The target is the tryptophan synthase alpha chain from Nannocystis.

Target sequence: MRGASLFGSFVFVSSLALGSCGPPPPPGYCAGPVCGCSGGDNCVLDCPAAGCDAECHDVSNCDAGCGDMCNLSCHNNSNCDLECGDACSVDCESVSNCEVACGADCAVDCRNLSNCDVVMISGEASCEGVGSCEIRCALPDGSTEPASDCGDGRFSCPVGSC

Starting minibinder sequence: MSILERLRRALARYPNAEAVIDRLTPEVLRYLEELADAHPGYSIYAGTFEIREDGDIDLLIALSDPRRPPRRRRFIIILLRIRDGAIVERRVLR

All structures and binding outcomes described here come from computed models of the complex, and none was measured.

## Trial 1: F75W

The first mutation put tryptophan in place of Phe75, in a binder loop. The phenylalanine lay against the target's Met69 and Ala87, and its backbone made a hydrogen bond to the target's Asn71.

Predicted affinity fell sharply, and the starting design remained the incumbent, the best design so far. The variant could not be placed reliably on the target, so its contacts are unknown. Tryptophan keeps the aromatic character but is considerably larger, and its double ring may not have fitted the space beside Met69 and Ala87.

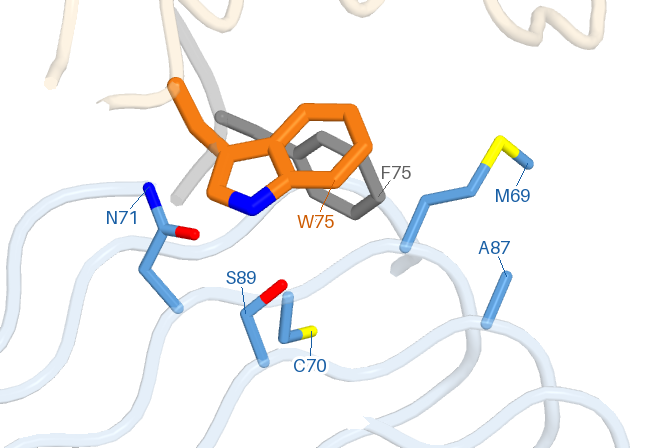
F75W laid onto the earlier design's pose, with the old side chain in gray, the new one in orange, and target residues Met69, Cys70, Asn71, Ala87 and Ser89 in blue. These views use one predicted model apiece and draw its polar contacts as dashes; the text counts only contacts that most of the models share.

## Trial 2: R91Q

Arg91, on the binder's fourth strand, became glutamine. The arginine only grazed the target's Phe7, Ala31, Pro33 and Val34.

The result was a large predicted loss, and the mutation was dropped. No dependable model of the complex emerged. Glutamine is shorter and uncharged, so arginine's reach or charge may have mattered, although such faint contacts do little to explain so large an effect.

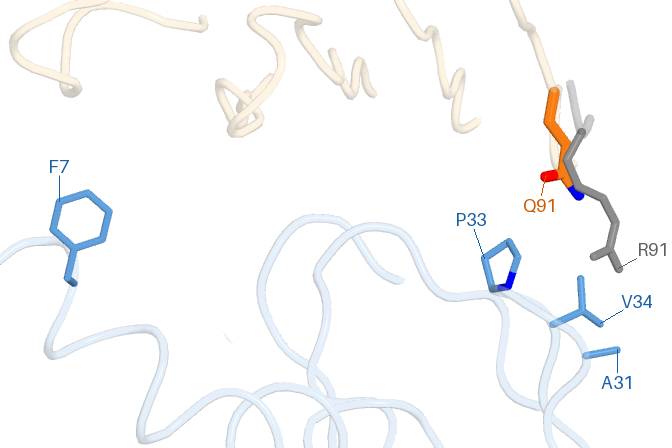
R91Q with target residues Phe7, Ala31, Pro33 and Val34.

## Trial 3: P70G

Glycine replaced the binder's Pro70, a loop residue that rested against the target's Glu124.

This was computed to be strongly unfavorable, and the proline stayed. The variant's position on the target was uncertain. Proline restricts the backbone more than any other residue, while glycine leaves it freest. The exchange probably loosened a loop whose next residues, Arg71 through Phe75, all met the target.

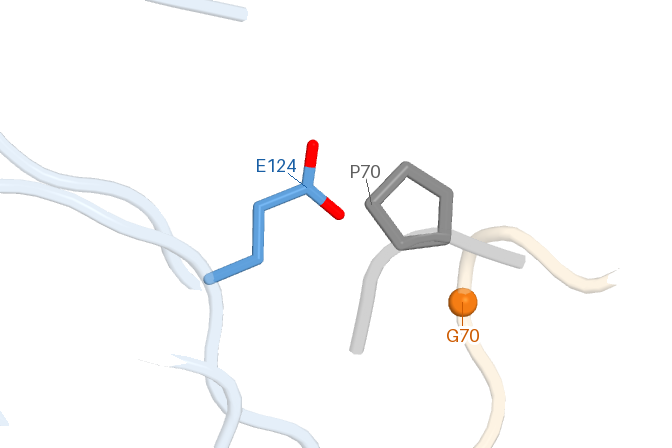
P70G laid onto the earlier design's pose, beside the target's Glu124.

## Trial 4: D58E

This mutation lengthened Asp58, on the binder's second strand, to glutamate. The aspartate touched Leu6 and Phe7 near the target's amino terminus.

Predicted affinity fell steeply, leaving the incumbent unchanged. The modelling gave no trustworthy arrangement of the two chains. Because the charge was preserved, the extra methylene group may have pushed the carboxylate into an awkward spot near those nonpolar residues, but there were no contacts to check this against.

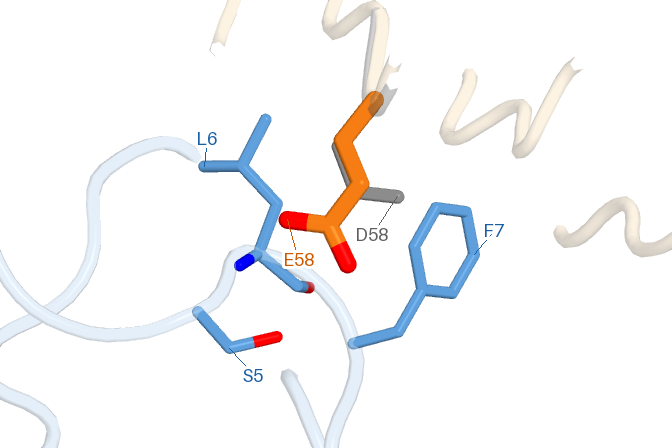
D58E laid onto the earlier design's pose, with target residues Ser5, Leu6 and Phe7.

## Trial 5: L93I

Leu93, near the end of the binder's fourth strand, was exchanged for isoleucine. It sat against the target's Pro33, Val34 and Asp53.

Predicted affinity rose, and the L93I variant became the incumbent. Isoleucine touched the same target residues, so no new partner accounts for the gain. The two side chains are the same size, but isoleucine branches at the beta carbon, a shape that favors strands. It may have steadied the strand or fitted more closely against Pro33 and Val34.

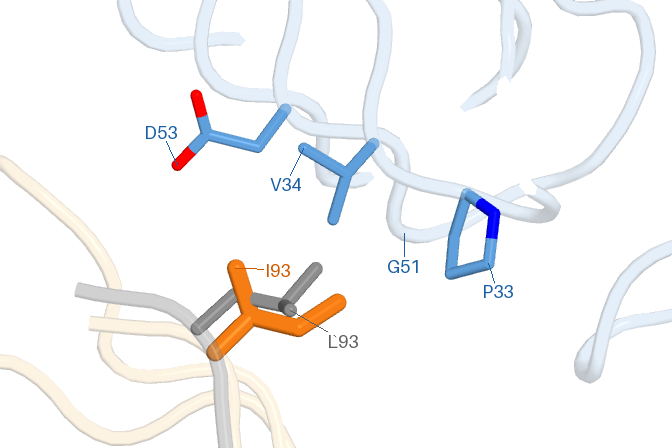
L93I with target residues Pro33, Val34, Gly51 and Asp53.

## Trial 6: Y45H

On the binder's first strand, Tyr45 was changed to histidine. The tyrosine both leaned on the target's Asp105 and formed a hydrogen bond with it.

The mutation was computed to be favorable and joined L93I in the incumbent. His45 kept the hydrogen bond to Asp105 without the accompanying close packing. A smaller ring with a nitrogen donor plausibly served the carboxylate just as well while crowding it less.

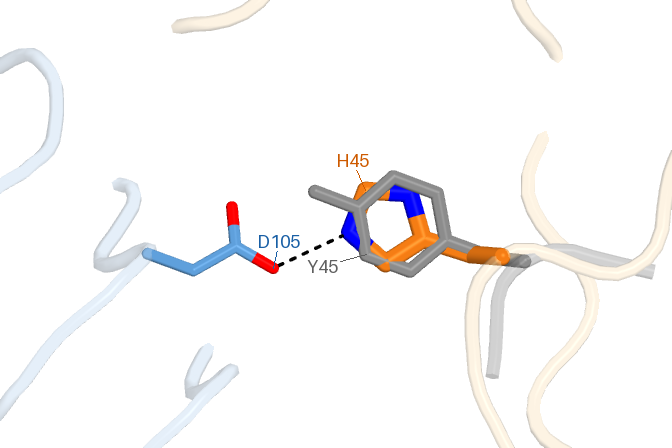
Y45H beside the target's Asp105.

## Trial 7: H45F

The binder's new His45, hydrogen-bonded to the target's Asp105, was next replaced by phenylalanine.

A large predicted loss followed, so histidine was retained. Phe45 made only glancing contact with the target's Ala87 and Asp105, and the hydrogen bond was gone. Tyrosine, histidine and phenylalanine are all aromatic, but only the first two can donate a hydrogen bond from the side chain. The comparison suggests that this position needed a polar partner for Asp105, and that a ring alone was not enough.

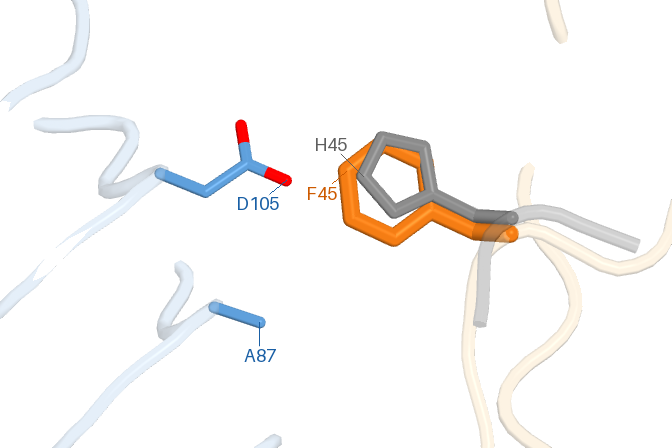
H45F with target residues Ala87 and Asp105.

## Trial 8: F75M

Methionine was substituted for the binder's Phe75, which still lay against the target's Met69 and Ala87 and bonded through its backbone to Asn71.

Predicted affinity dropped far below the incumbent's, and the mutation was discarded. Met75 preserved those contacts and also reached the target's Cys70, Cys88 and Ser89, as well as lying against Asn71. The binder's Arg13 gained a salt bridge to the target's Asp86. However, the binder's His45 traded its hydrogen bond to the Asp105 side chain for one to that residue's backbone, and moved against the target's Ala87. The binder's Arg73 lost its bond to the backbone of the target's Cys88, and the binder's Arg71 left the target's Ser126.

A flexible chain may have supported the neighboring polar contacts less well than a rigid ring. Touching more of the target did not make up for it.

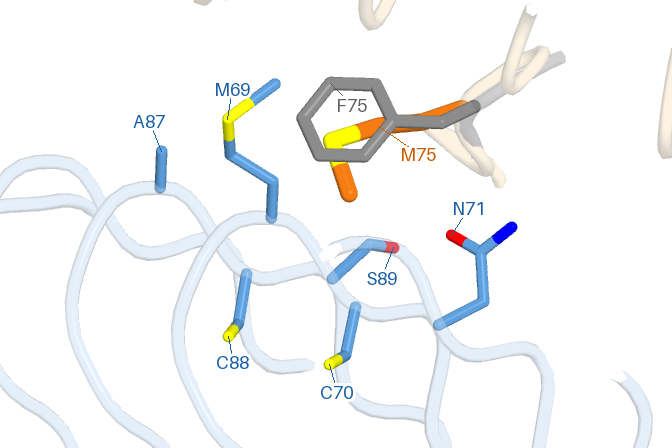
F75M with target residues Met69, Cys70, Asn71, Ala87, Cys88 and Ser89.

## Trial 9: L60I

Leu60, on the binder's second strand, became isoleucine. The leucine was in contact with the target's Ala50, Gly51 and Met69.

This brought a predicted gain, and Ile60 was carried forward with Ile93 and His45. It stayed against Ala50 and Met69 but no longer reached Gly51. Elsewhere, the binder's Arg71 came to rest on the target's Asp109, while the backbone of the binder's Arg73 lost a hydrogen bond to the target's Ser89. These changes do not clearly explain the gain. As at position 93, a beta-branched residue may have suited the strand while preserving the nonpolar contact.

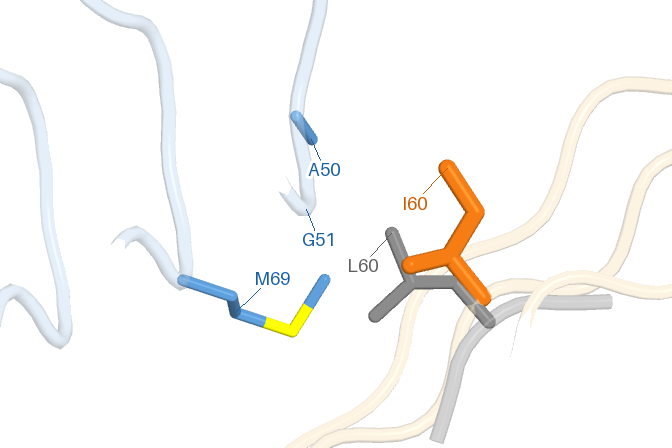
L60I with target residues Ala50, Gly51 and Met69.

## Trial 10: F75M

F75M was tried again, now in the design carrying Ile60. Here the binder's Phe75 touched the target's Met69, Ala87 and Cys88, and kept its backbone hydrogen bond to Asn71.

Once more the mutation was computed to be highly unfavorable, and it was not kept. This time the model settled on no credible binding position. A similar result in two backgrounds strengthened the inference that the site preferred the shape of a phenyl ring, and that being nonpolar was not sufficient.

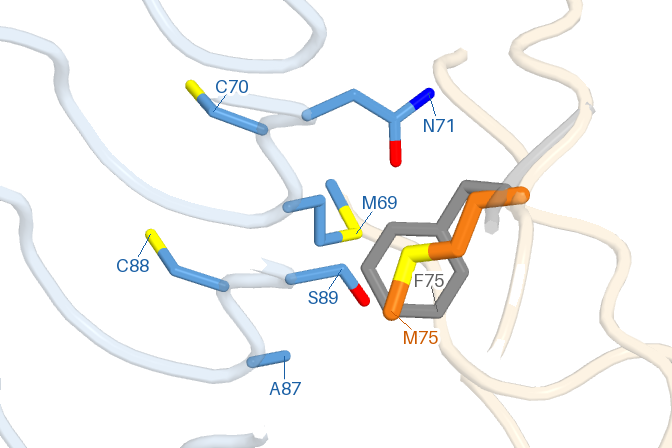
F75M laid onto the earlier design's pose, with target residues Met69, Cys70, Asn71, Ala87, Cys88 and Ser89.

## Trial 11: R91A

The binder's Arg91, which by now lay against the target's Pro33, was cut back to alanine.

Predicted affinity fell a long way, and the incumbent stood. Ala91 had no consistent contact with the target, and the binder shifted position. The binder's Arg73 lost its side-chain hydrogen bonds to the target's Ser89 and the Cys88 backbone, though its own backbone regained a bond to Ser89. Together with R91Q, this suggests that the long, charged arginine held one edge of the interface in place, with consequences well beyond its immediate neighbors.

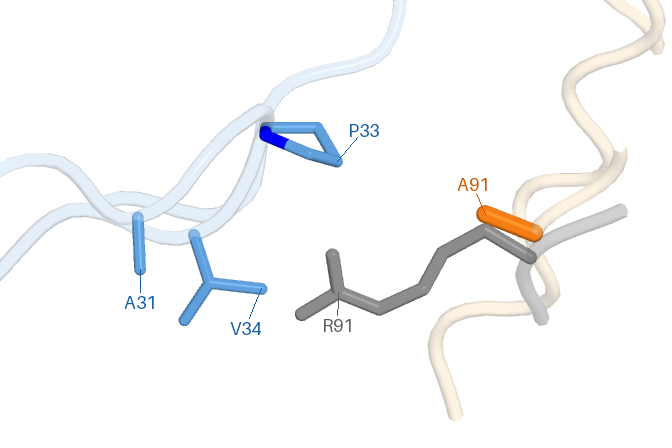
R91A with target residues Ala31, Pro33 and Val34.

## Trial 12: P70V

Valine took the place of the binder's Pro70, whose partner on the target was still Glu124.

The predicted loss was large, and the mutation was set aside. Val70 spread across the target's Ala107, Val108, Asp109, Glu124 and Ser126, but the binder moved. Its Arg71 came away from the target's Ser126, and its Arg73 again exchanged the side-chain bonds to Cys88 and Ser89 for a backbone bond to Ser89. The binder's Phe75 also reached Ser89.

Glycine and valine differ greatly in bulk, yet both lack proline's ring. Proline's likely contribution was therefore to shape the loop and aim the arginines that follow it.

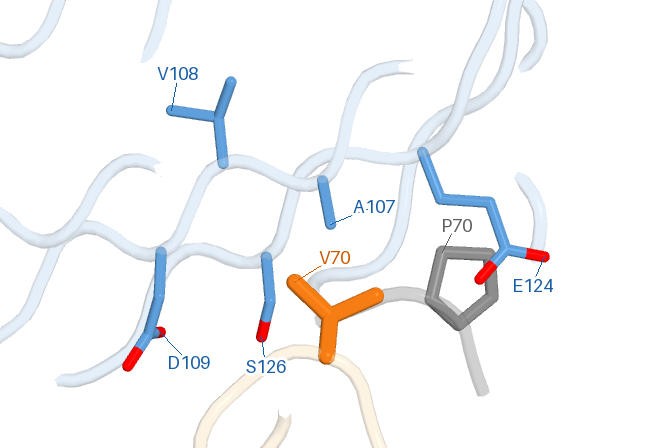
P70V with target residues Ala107, Val108, Asp109, Glu124 and Ser126.

## Trial 13: A36L

Ala36, in the binder's third helix, was enlarged to leucine. The alanine made no lasting contact with the target.

Predicted affinity rose, making this variant the incumbent. Leu36 also stayed clear of the target, and the only new contact was between the binder's Phe75 and the target's Asn71. The effect was presumably indirect. Leucine suits helices and may have improved packing within the binder, though the interface contacts cannot establish that.

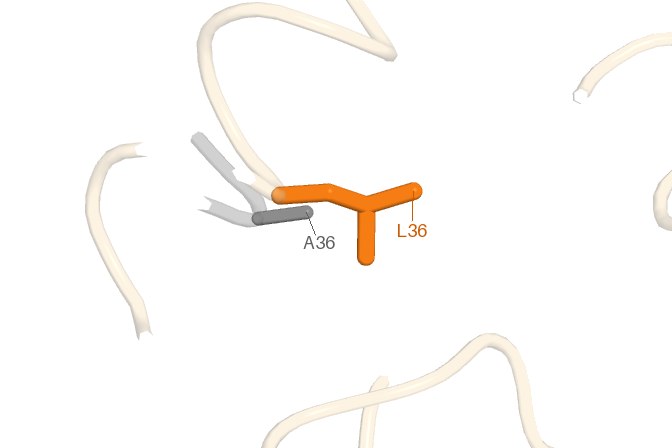
A36L, with no target residue close enough to be drawn.

## Trial 14: A46I

Isoleucine was introduced at Ala46 on the binder's first strand. The alanine's methyl group sat against the target's Met69.

The mutation was computed to be very unfavorable, and Ala46 remained. No convincing complex was predicted. The binder's Ile60 and Phe75 already bordered Met69, so there was probably little room for a larger side chain. Isoleucine had brought predicted gains where it replaced a leucine of equal size, but here it added substantial volume.

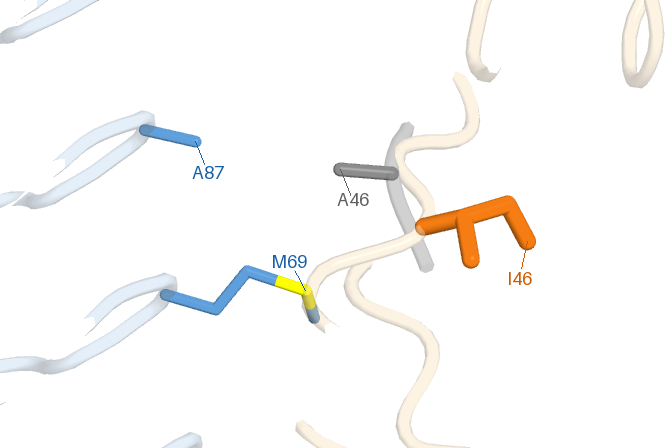
A46I laid onto the earlier design's pose, with target residues Met69 and Ala87.

## Trial 15: F75Y

This mutation added a hydroxyl group to the binder's Phe75. The phenylalanine touched the target's Met69, Asn71, Ala87 and Cys88, with its backbone still bonded to Asn71.

Predicted affinity fell, though by less than with tryptophan or methionine, and phenylalanine was kept. Tyr75 retained those contacts, reached the target's Ser89 and formed a hydrogen bond to the Ala87 backbone. Meanwhile, the binder's Arg73 lost its side-chain bonds to Cys88 and Ser89, gaining a backbone bond to Ser89 instead. The binder's Arg71 left the target's Asp109, and the binder's Arg72 came close to the like-charged Arg111 of the target.

The shared ring probably softened the loss, but accommodating the hydroxyl seems to have disturbed the loop more than its new bond was worth.

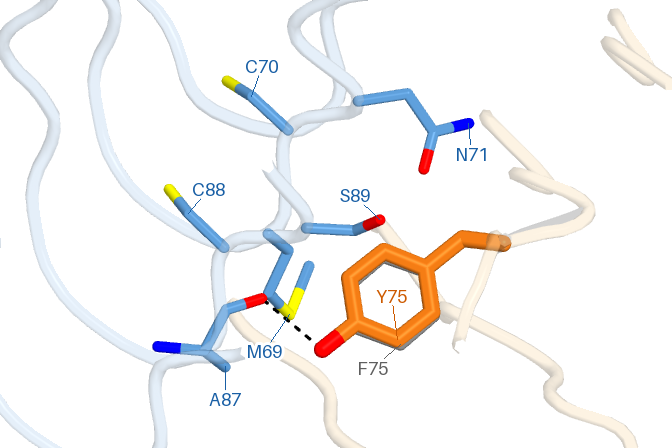
F75Y with target residues Met69, Cys70, Asn71, Ala87, Cys88 and Ser89.

## What this target wants from a binder

The best design was the incumbent from trial 13, carrying A36L, Y45H, L60I and L93I. Its predicted binding was far better than the starting design's, and its interface was modelled with confidence.

Final sequence: MSILERLRRALARYPNAEAVIDRLTPEVLRYLEELLDAHPGYSIHAGTFEIREDGDIDLIIALSDPRRPPRRRRFIIILLRIRDGAIVERRVIR

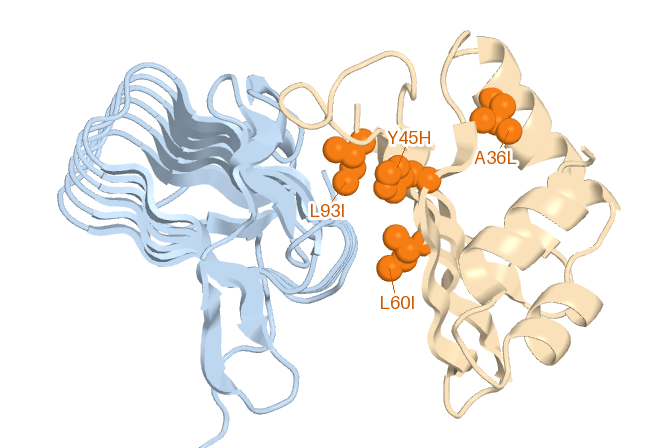
The whole final complex, with the target in pale blue, the binder in pale orange and the side chains that differ from the start as orange spheres.

The predictions favor a closely fitted, largely nonpolar surface around the target's Met69, supplied by the binder's Ala46, Thr48, Ile60, Ala62 and Phe75. Position 46 did best kept small, position 60 with isoleucine, and position 75 with a plain phenyl ring. At the target's Pro33 and Val34, they favor the binder's Ile93 alongside a full-length Arg91, which in the final model touched Pro33 and bonded to the backbone of the target's Ala31. Away from the interface, leucine was preferred to alanine at binder position 36.

The target's acidic residues were met by hydrogen-bond donors and positive charges. Its Asp105 paired with the binder's His45 and Arg73, its Asp53 with Arg74, and its Asp68 and Asp86 with Arg13. Of these binder residues only position 45 was varied, and there histidine ranked first. The binder's Pro70 appeared to organize the arginine-rich loop, in which Arg73 lost its bond to the target's Cys88 backbone in several variants predicted to bind less well.

The predictions argue against enlarging binder residues 46 or 75, putting a flexible chain at 75, removing the donor at 45, replacing Pro70, shortening Arg91 or lengthening Asp58. Above all, they favor a good fit that preserves the existing hydrogen bonds over extra contacts that displace them.